Designing a nanobody against a bacterial DUF4160 domain-containing protein

Target, a bacterial DUF4160 domain-containing protein: MPTVFQIGPYRFLFYASDGDEPIHIHVKREDNMAKFWIHPIRLAFNIGFSPHELRDIEKLIEENKTHVERKWNEFFGRC

Starting nanobody, numbered sequentially rather than by an antibody scheme: QVQLVESGGGVVQAGGSLRLSCAASGSTDNIVVMAWYRQAPGNVRRLVAAISGSGRYTNYEDSVRGRFTISRDNAENTVSLQMNSLKPEDTAIYYCNVLLDNGGSDIGLDSWGQGTQVTVSS

The two are predicted to dock like this:
Amino acid sequence: MPTVFQIGPYRFLFYASDGDEPIHIHVKREDNMAKFWIHPIRLAFNIGFSPHELRDIEKLIEENKTHVERKWNEFFGRC
Amino acid sequence: QVQLVESGGGVVQAGGSLRLSCAASGSTDNIVVMAWYRQAPGNVRRLVAAISGSGRYTNYEDSVRGRFTISRDNAENTVSLQMNSLKPEDTAIYYCNVLLDNGGSDIGLDSWGQGTQVTVSS
């Protein structure tokens, strides 16, 4: 699985067909998956994560927002 | 390398029901999420319902909760969306989507169907 980064049990990744959507990132742990928009950071959907885990994940995304933006542009940007 | 074949769309009166189906074929062993999205004219594509690869967890958009049911047939790699109590605002193109855990690429693999039109007349 292609990983933008990994922190503890959480893998953060993009998917290939996201080209026209606003910037976002997926997070996966075991059977759980969530999607967060980046501008602004907010939950798009959640499969299996608890509210507590979602808060923790949101903080991790905030702390790594610049890295997410840079990697998004690398994978999907026109420049 | 997953192909998705959608069926079940059509025209129905308000209050009616439709059942959408999406059959996944190809390299389906590592599907992590199966989902239905919809897009009305002039709007962005939005999640309607999603189910985990195991079938253990589901998620629904608030406006469809209680009316739509996503389900999965493990034996046939088919995801279905039962749509009851349909309203004109449910009119949209509905897309099937799968997310894969492939482990071998810089970007995760996903697949989208071609879309099936659902039209709810008042």

Every structure and binding outcome here is a computational prediction, and none comes from an experiment.

1. Q: Does N102V impair the nanobody's binding to the target? A: No; predicted binding is left intact. In the binder's CDR3, Asn102 only grazes target Met1, and valine finds no lasting partner, so there seems little to gain or lose here. Binder Asp110 loses its packing on target Ser17 and its closeness to the like-charged Asp18. The starting design remains the incumbent.

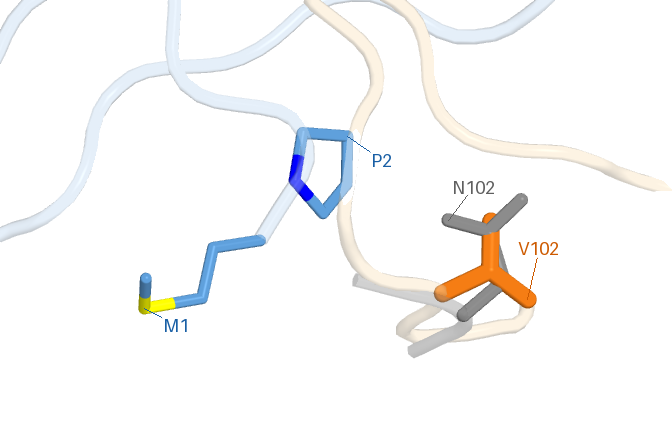
N102V is shown with the old side chain in gray, the new one in orange, and target Met1 and Pro2 in blue. Here and below, any dashes link polar atoms that lie close in one sampled model; some don't hold up in repeat predictions, and the text doesn't count them.

2. Q: Is V33L worth making? A: Not for binding; no change is expected. Val33, in the binder's CDR1, rests against target Met33. The longer leucine also reaches target Phe45 and Ile47, a reasonable hydrophobic match, but binder Asp101 stops packing against target Lys28. Gain and loss may cancel, and the incumbent stays.

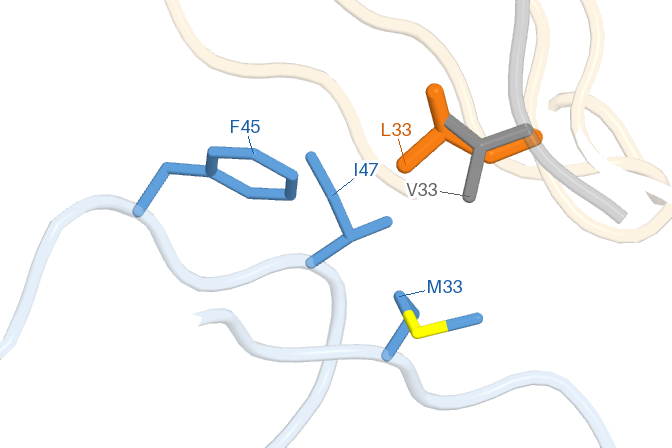
V33L is shown with target Met33, Phe45 and Ile47.

3. Q: How would you characterise the effect of G104M on binding? A: Neutral: predicted binding is unaltered. Binder Gly104, in CDR3, brushes target Met1, and methionine merely brushes Pro2 instead, apparently finding nowhere to bury its side chain. Binder Asp110 also loses its packing on target Ser17. The mutation is not kept.

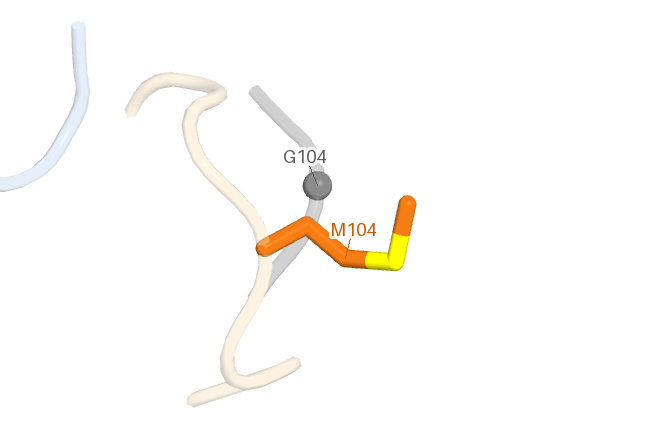
G104M is shown with no target residue near enough to draw.

4. Q: Does D106T make the nanobody a weaker binder? A: No, computed binding is unchanged. In the binder's CDR3, Asp106 has only glancing contact with target Pro2, whereas threonine nestles against Thr3, Val4 and Phe75. Its methyl group plausibly suits these partly nonpolar neighbours, but binder Asp110 gives up packing on target Ser17, and no net benefit emerges. The incumbent stands.

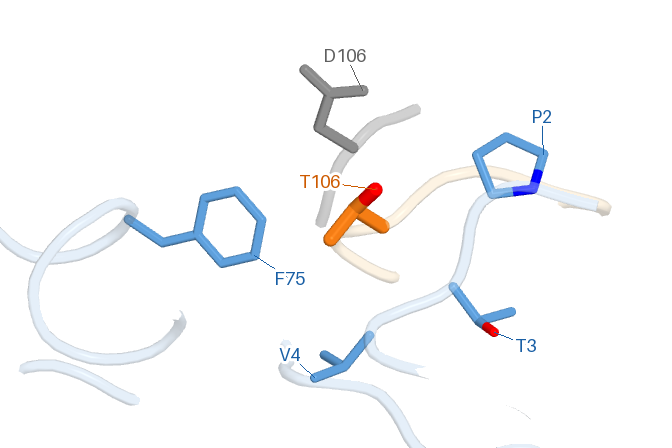
D106T appears beside target Pro2, Thr3, Val4 and Phe75.

5. Q: What is the predicted effect of R56K on binding? A: Neutral. At this CDR2 position, arginine and lysine both just skim target Asp31. The swap preserves the positive charge and the marginal contact, which probably explains why it matters so little. The binder keeps Arg56.

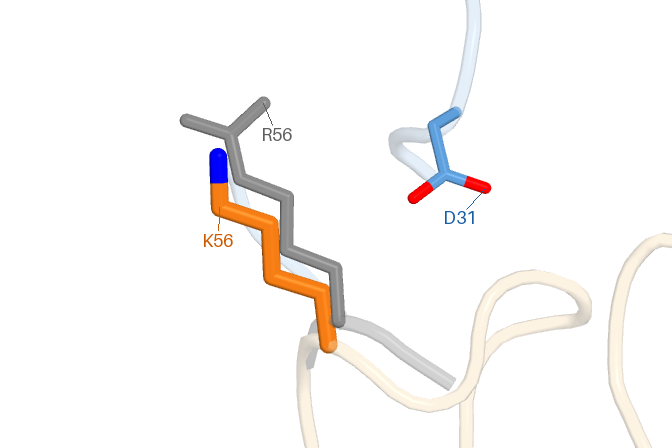
R56K is shown with target Asp31.

6. Q: Does I107M render the nanobody less effective at binding? A: No; it is predicted to be about equally effective. Binder Ile107, in CDR3, lies against target Tyr15, Ala16, Phe75 and Phe76. Methionine instead packs against target Met1 and bonds with it backbone to backbone. Binder Gly108 loses its backbone hydrogen bonds to target Phe14 and Ala16, and binder Asp110 its bond to the backbone of target Ser17. The contacts do not explain why so much rearrangement costs so little. The incumbent stays.

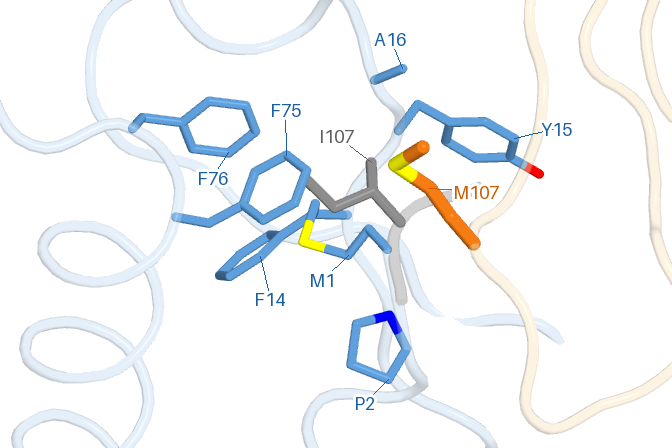
I107M is shown among target Met1, Pro2, Phe14, Tyr15, Ala16, Phe75 and Phe76.

7. Q: Does D110E impair binding to the target? A: No, it improves predicted binding. Binder Asp110, in CDR3, touches target Tyr15 and Ser17, hydrogen-bonds to Ser17 and sits near the like-charged Asp18. Glutamate still holds the Ser17 side chain and pairs its backbone with target Ala16, though it now approaches another target acid, Glu21. Binder Ser52 and Asp101 gain hydrogen bonds to target Asp31 and Tyr15 respectively, while binder Leu100 loses its bond to Tyr15 and Asp101 its packing on target Lys28. The longer side chain may let the loop settle more comfortably. This design becomes the incumbent.

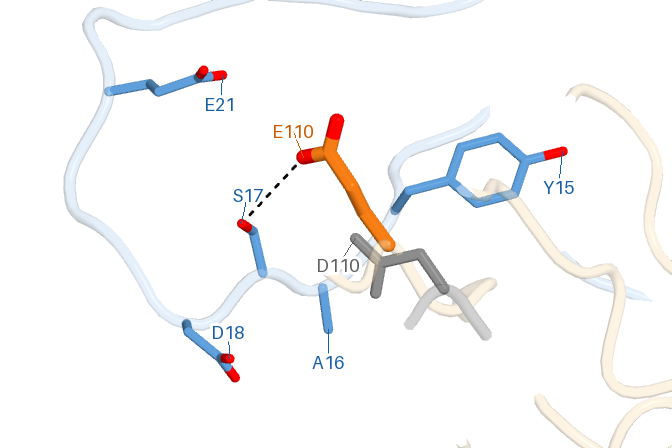
D110E appears with target Tyr15, Ala16, Ser17, Asp18 and Glu21.

8. Q: Suppose we consider Y57K: is it worth it? A: Probably, yes. A gain in binding is predicted. Binder Tyr57, in CDR2, leans on target Asp31, Ile47 and Gly48. Lysine retains the Ile47 contact and hydrogen-bonds to target Asn32, while binder Asp101 picks up target Pro2. A flexible carbon chain with a charged tip seems to suit this boundary between nonpolar and polar surface. Y57K joins D110E in the incumbent.

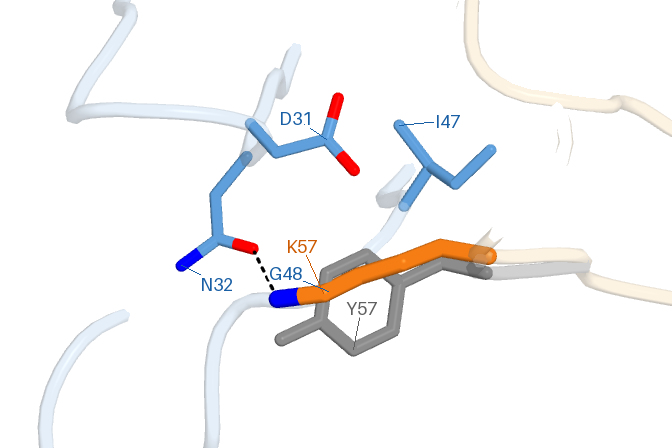
Y57K is shown with target Asp31, Asn32, Ile47 and Gly48.

9. Q: How would you describe the effect of G108R+E110H? A: Very unfavourable: predicted binding suffers greatly. In the incumbent's CDR3, Gly108 pairs its backbone with target Phe14 and Ala16, and Glu110 engages target Ala16 and Ser17. The variant cannot be placed reliably on the target, so its contacts are unknown. Arginine may crowd a close backbone approach, but neither mutation can be blamed alone. Both are dropped.

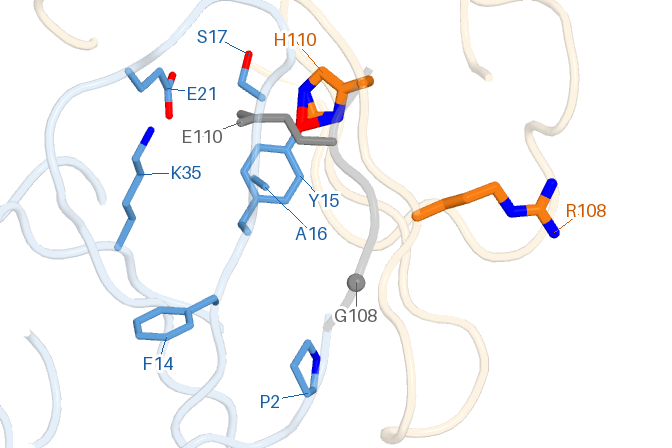
G108R+E110H is shown with target residues including Phe14, Tyr15, Ala16, Ser17 and Glu21.

10. Q: Does S52Y make this a weaker binder? A: Yes, it is predicted to be weaker. Binder Ser52, in CDR2, hydrogen-bonds to target Asp31. Tyrosine bonds instead to the backbone of target Glu30 and spreads over Asp31, Asn32, Met33 and Ile47. Other binder residues gain packing on target Asn46 and Ile47, but binder Ser54 also loses its bond to Asp31. The serines' hold on that acid may be worth more than the added packing. Ser52 stays.

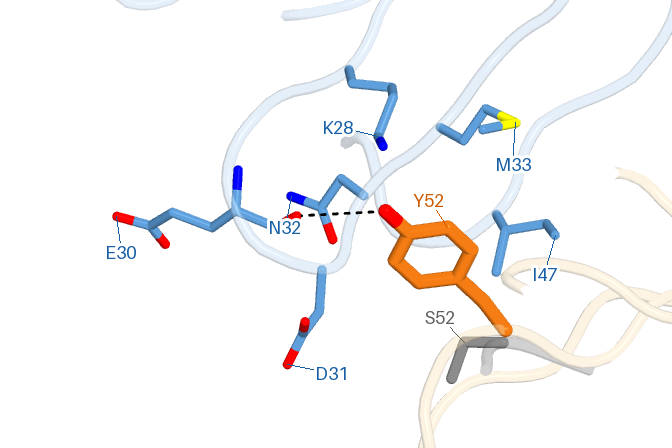
S52Y appears among target Lys28, Glu30, Asp31, Asn32, Met33 and Ile47.

11. Q: What is the computed effect of V33L+A50L on binding? A: Positive. Before, binder Val33 in CDR1 meets only target Met33, and binder Ala50 in CDR2 scarcely reaches target Ile47. Now both leucines press on target Phe45 and Ile47, while binder Leu33 keeps the Met33 contact and binder Leu99 joins it there. They appear to cover this hydrophobic patch more fully. V33L alone is neutral in the starting design, which points to Leu50 or the pairing, though A50L is not tested alone. Both enter the incumbent.

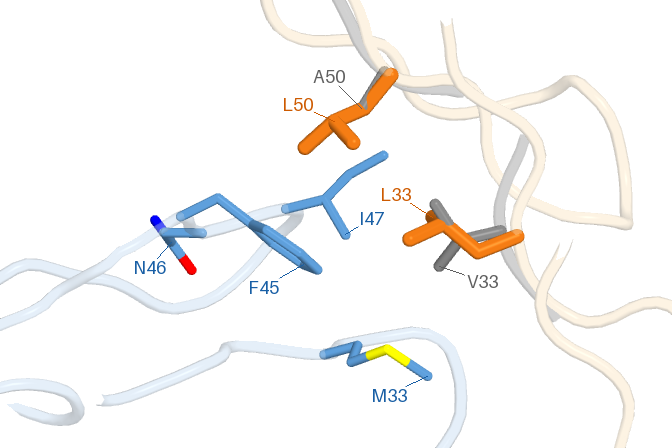
V33L+A50L is shown with target Met33, Phe45, Asn46 and Ile47.

12. Q: Does S105F leave the nanobody less effective at binding? A: Yes, less effective, according to the prediction. Binder Ser105, in CDR3, lightly touches target Met1 and Pro2, and phenylalanine does no more against Pro2 and Thr3. Binder Ile107 gains contact with target Tyr15, but binder Asp106 loses its backbone hydrogen bond to target Thr3. The ring may disturb the loop without finding a pocket in return. The incumbent is retained.

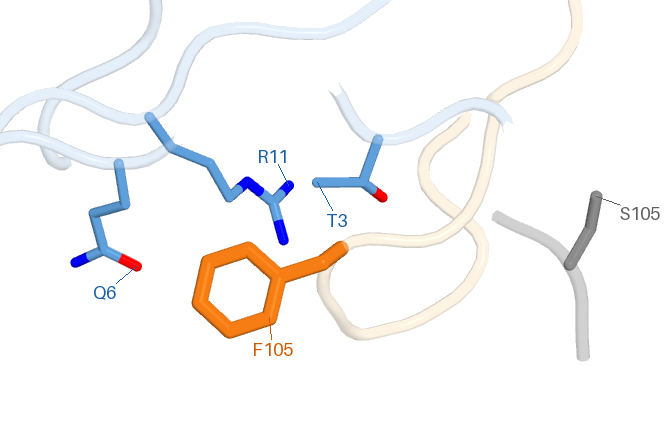
S105F is shown with target Thr3, Gln6 and Arg11, with the old binder laid onto the new pose.

13. Q: Does S52R+L99E impair binding? A: Yes, predicted binding is severely impaired. In the incumbent, Ser52 of CDR2 lies near target Asp31 and Ile47, and Leu99 of CDR3 sits against target Tyr15 and Met33. No trustworthy arrangement emerges for the variant. A charge in place of that leucine could be costly, as could bulk at position 52, but this design cannot separate the two. Neither is kept.

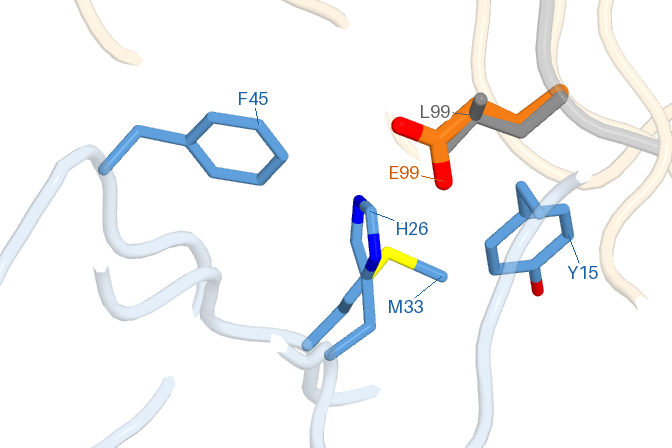
L99E is shown with target Tyr15, His26, Met33 and Phe45, with the variant laid onto the earlier design's pose.

14. Q: What about L50Y: is it worth making? A: Probably not; binding is predicted to fall sharply. Binder Leu50, in CDR2, fits against target Phe45 and Ile47. Tyrosine keeps both, touches target Asn46 and hydrogen-bonds to its backbone, and binder Ile107 gains target Tyr15. However, binder Leu99 leaves target Met33, and binder Asp106 loses its backbone bond to target Thr3. The ring may be too large, shifting the rest of the interface. Leu50 stays.

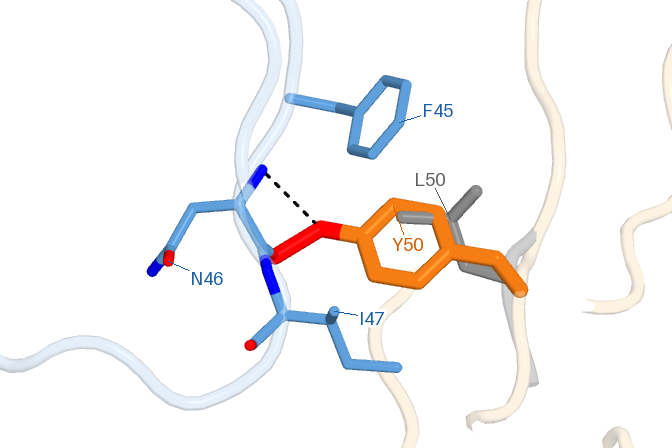
L50Y appears beside target Phe45, Asn46 and Ile47.

15. Q: How would you characterise the effect of L99G? A: Strongly unfavourable: modelled binding suffers badly. Glycine removes the CDR3 side chain that spans target Tyr15 and Met33, and the variant has no dependable placement on the target. Lost hydrophobic packing is a likely cause, perhaps with a floppier loop. The incumbent keeps Leu99.

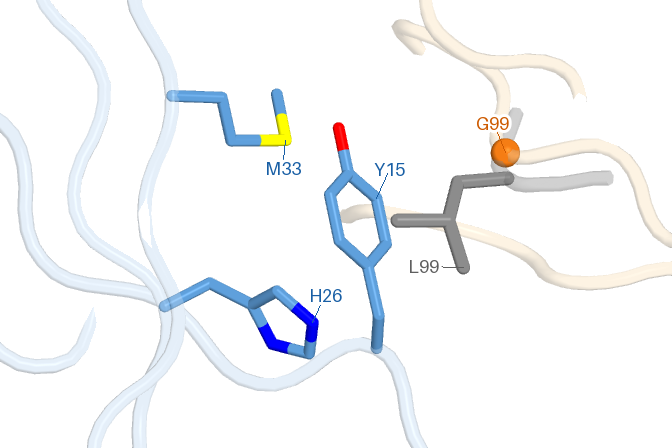
L99G is shown with target Tyr15, His26 and Met33.

16. Q: Does V32A+G103E make the nanobody a weaker binder? A: No, a stronger one is predicted. Binder Val32, in CDR1, rests on target Tyr15 and Met33, whereas alanine only grazes those residues and Lys28. At binder position 103, in CDR3, neither glycine nor glutamate makes lasting contact. The contacts do not explain the gain, and neither mutation can take sole credit. Both are carried forward.

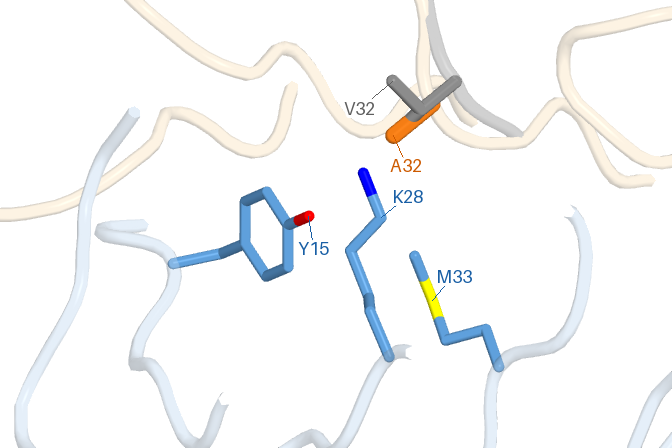
V32A is shown with target Tyr15, Lys28 and Met33.

The best design overall carries V32A+V33L+A50L+Y57K+G103E+D110E. It is predicted to bind far better than the starting nanobody, and its interface is modelled with confidence.

Final sequence: QVQLVESGGGVVQAGGSLRLSCAASGSTDNIALMAWYRQAPGNVRRLVALISGSGRKTNYEDSVRGRFTISRDNAENTVSLQMNSLKPEDTAIYYCNVLLDNEGSDIGLESWGQGTQVTVSS

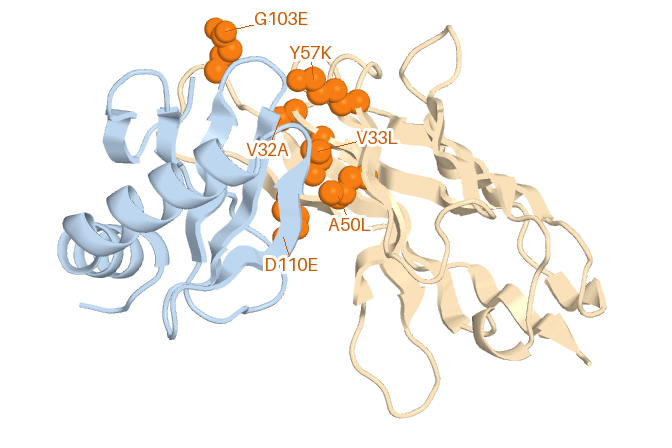
The whole final complex is shown with the target in pale blue, the binder in pale orange and the side chains that differ from the start as orange spheres.

For this target, the predictions favour medium-sized aliphatic side chains over its hydrophobic surface. Binder Leu33, Leu47 and Leu50 together cover target Met33, Phe45 and Ile47, while binder Leu99 spans target Tyr15 and Met33. Beside that patch they favour hydrogen-bonding groups: small serines at binder positions 52 and 54 for target Asp31, and lysine at 57 for target Asn32. Binder Asn59, never varied, bonds to the backbone of target Asn46.

In CDR3, the favoured design pairs backbones, joining binder Asp106 to target Thr3, binder Gly108 to target Phe14 and Ala16, and binder Glu110, preferred over aspartate, to target Ala16. Binder Asp101 forms a salt bridge with target Lys28, and binder Ile107 meets target Phe14, Phe75 and Phe76, although methionine is tolerated there in the starting design.

The predictions disfavour tyrosine at binder positions 50 and 52, phenylalanine at 105, glycine at 99, and the pairs G108R+E110H and S52R+L99E. They suggest filling the hydrophobic patch without overfilling it, and avoiding bulky rings that add local contact at the expense of existing hydrogen bonds.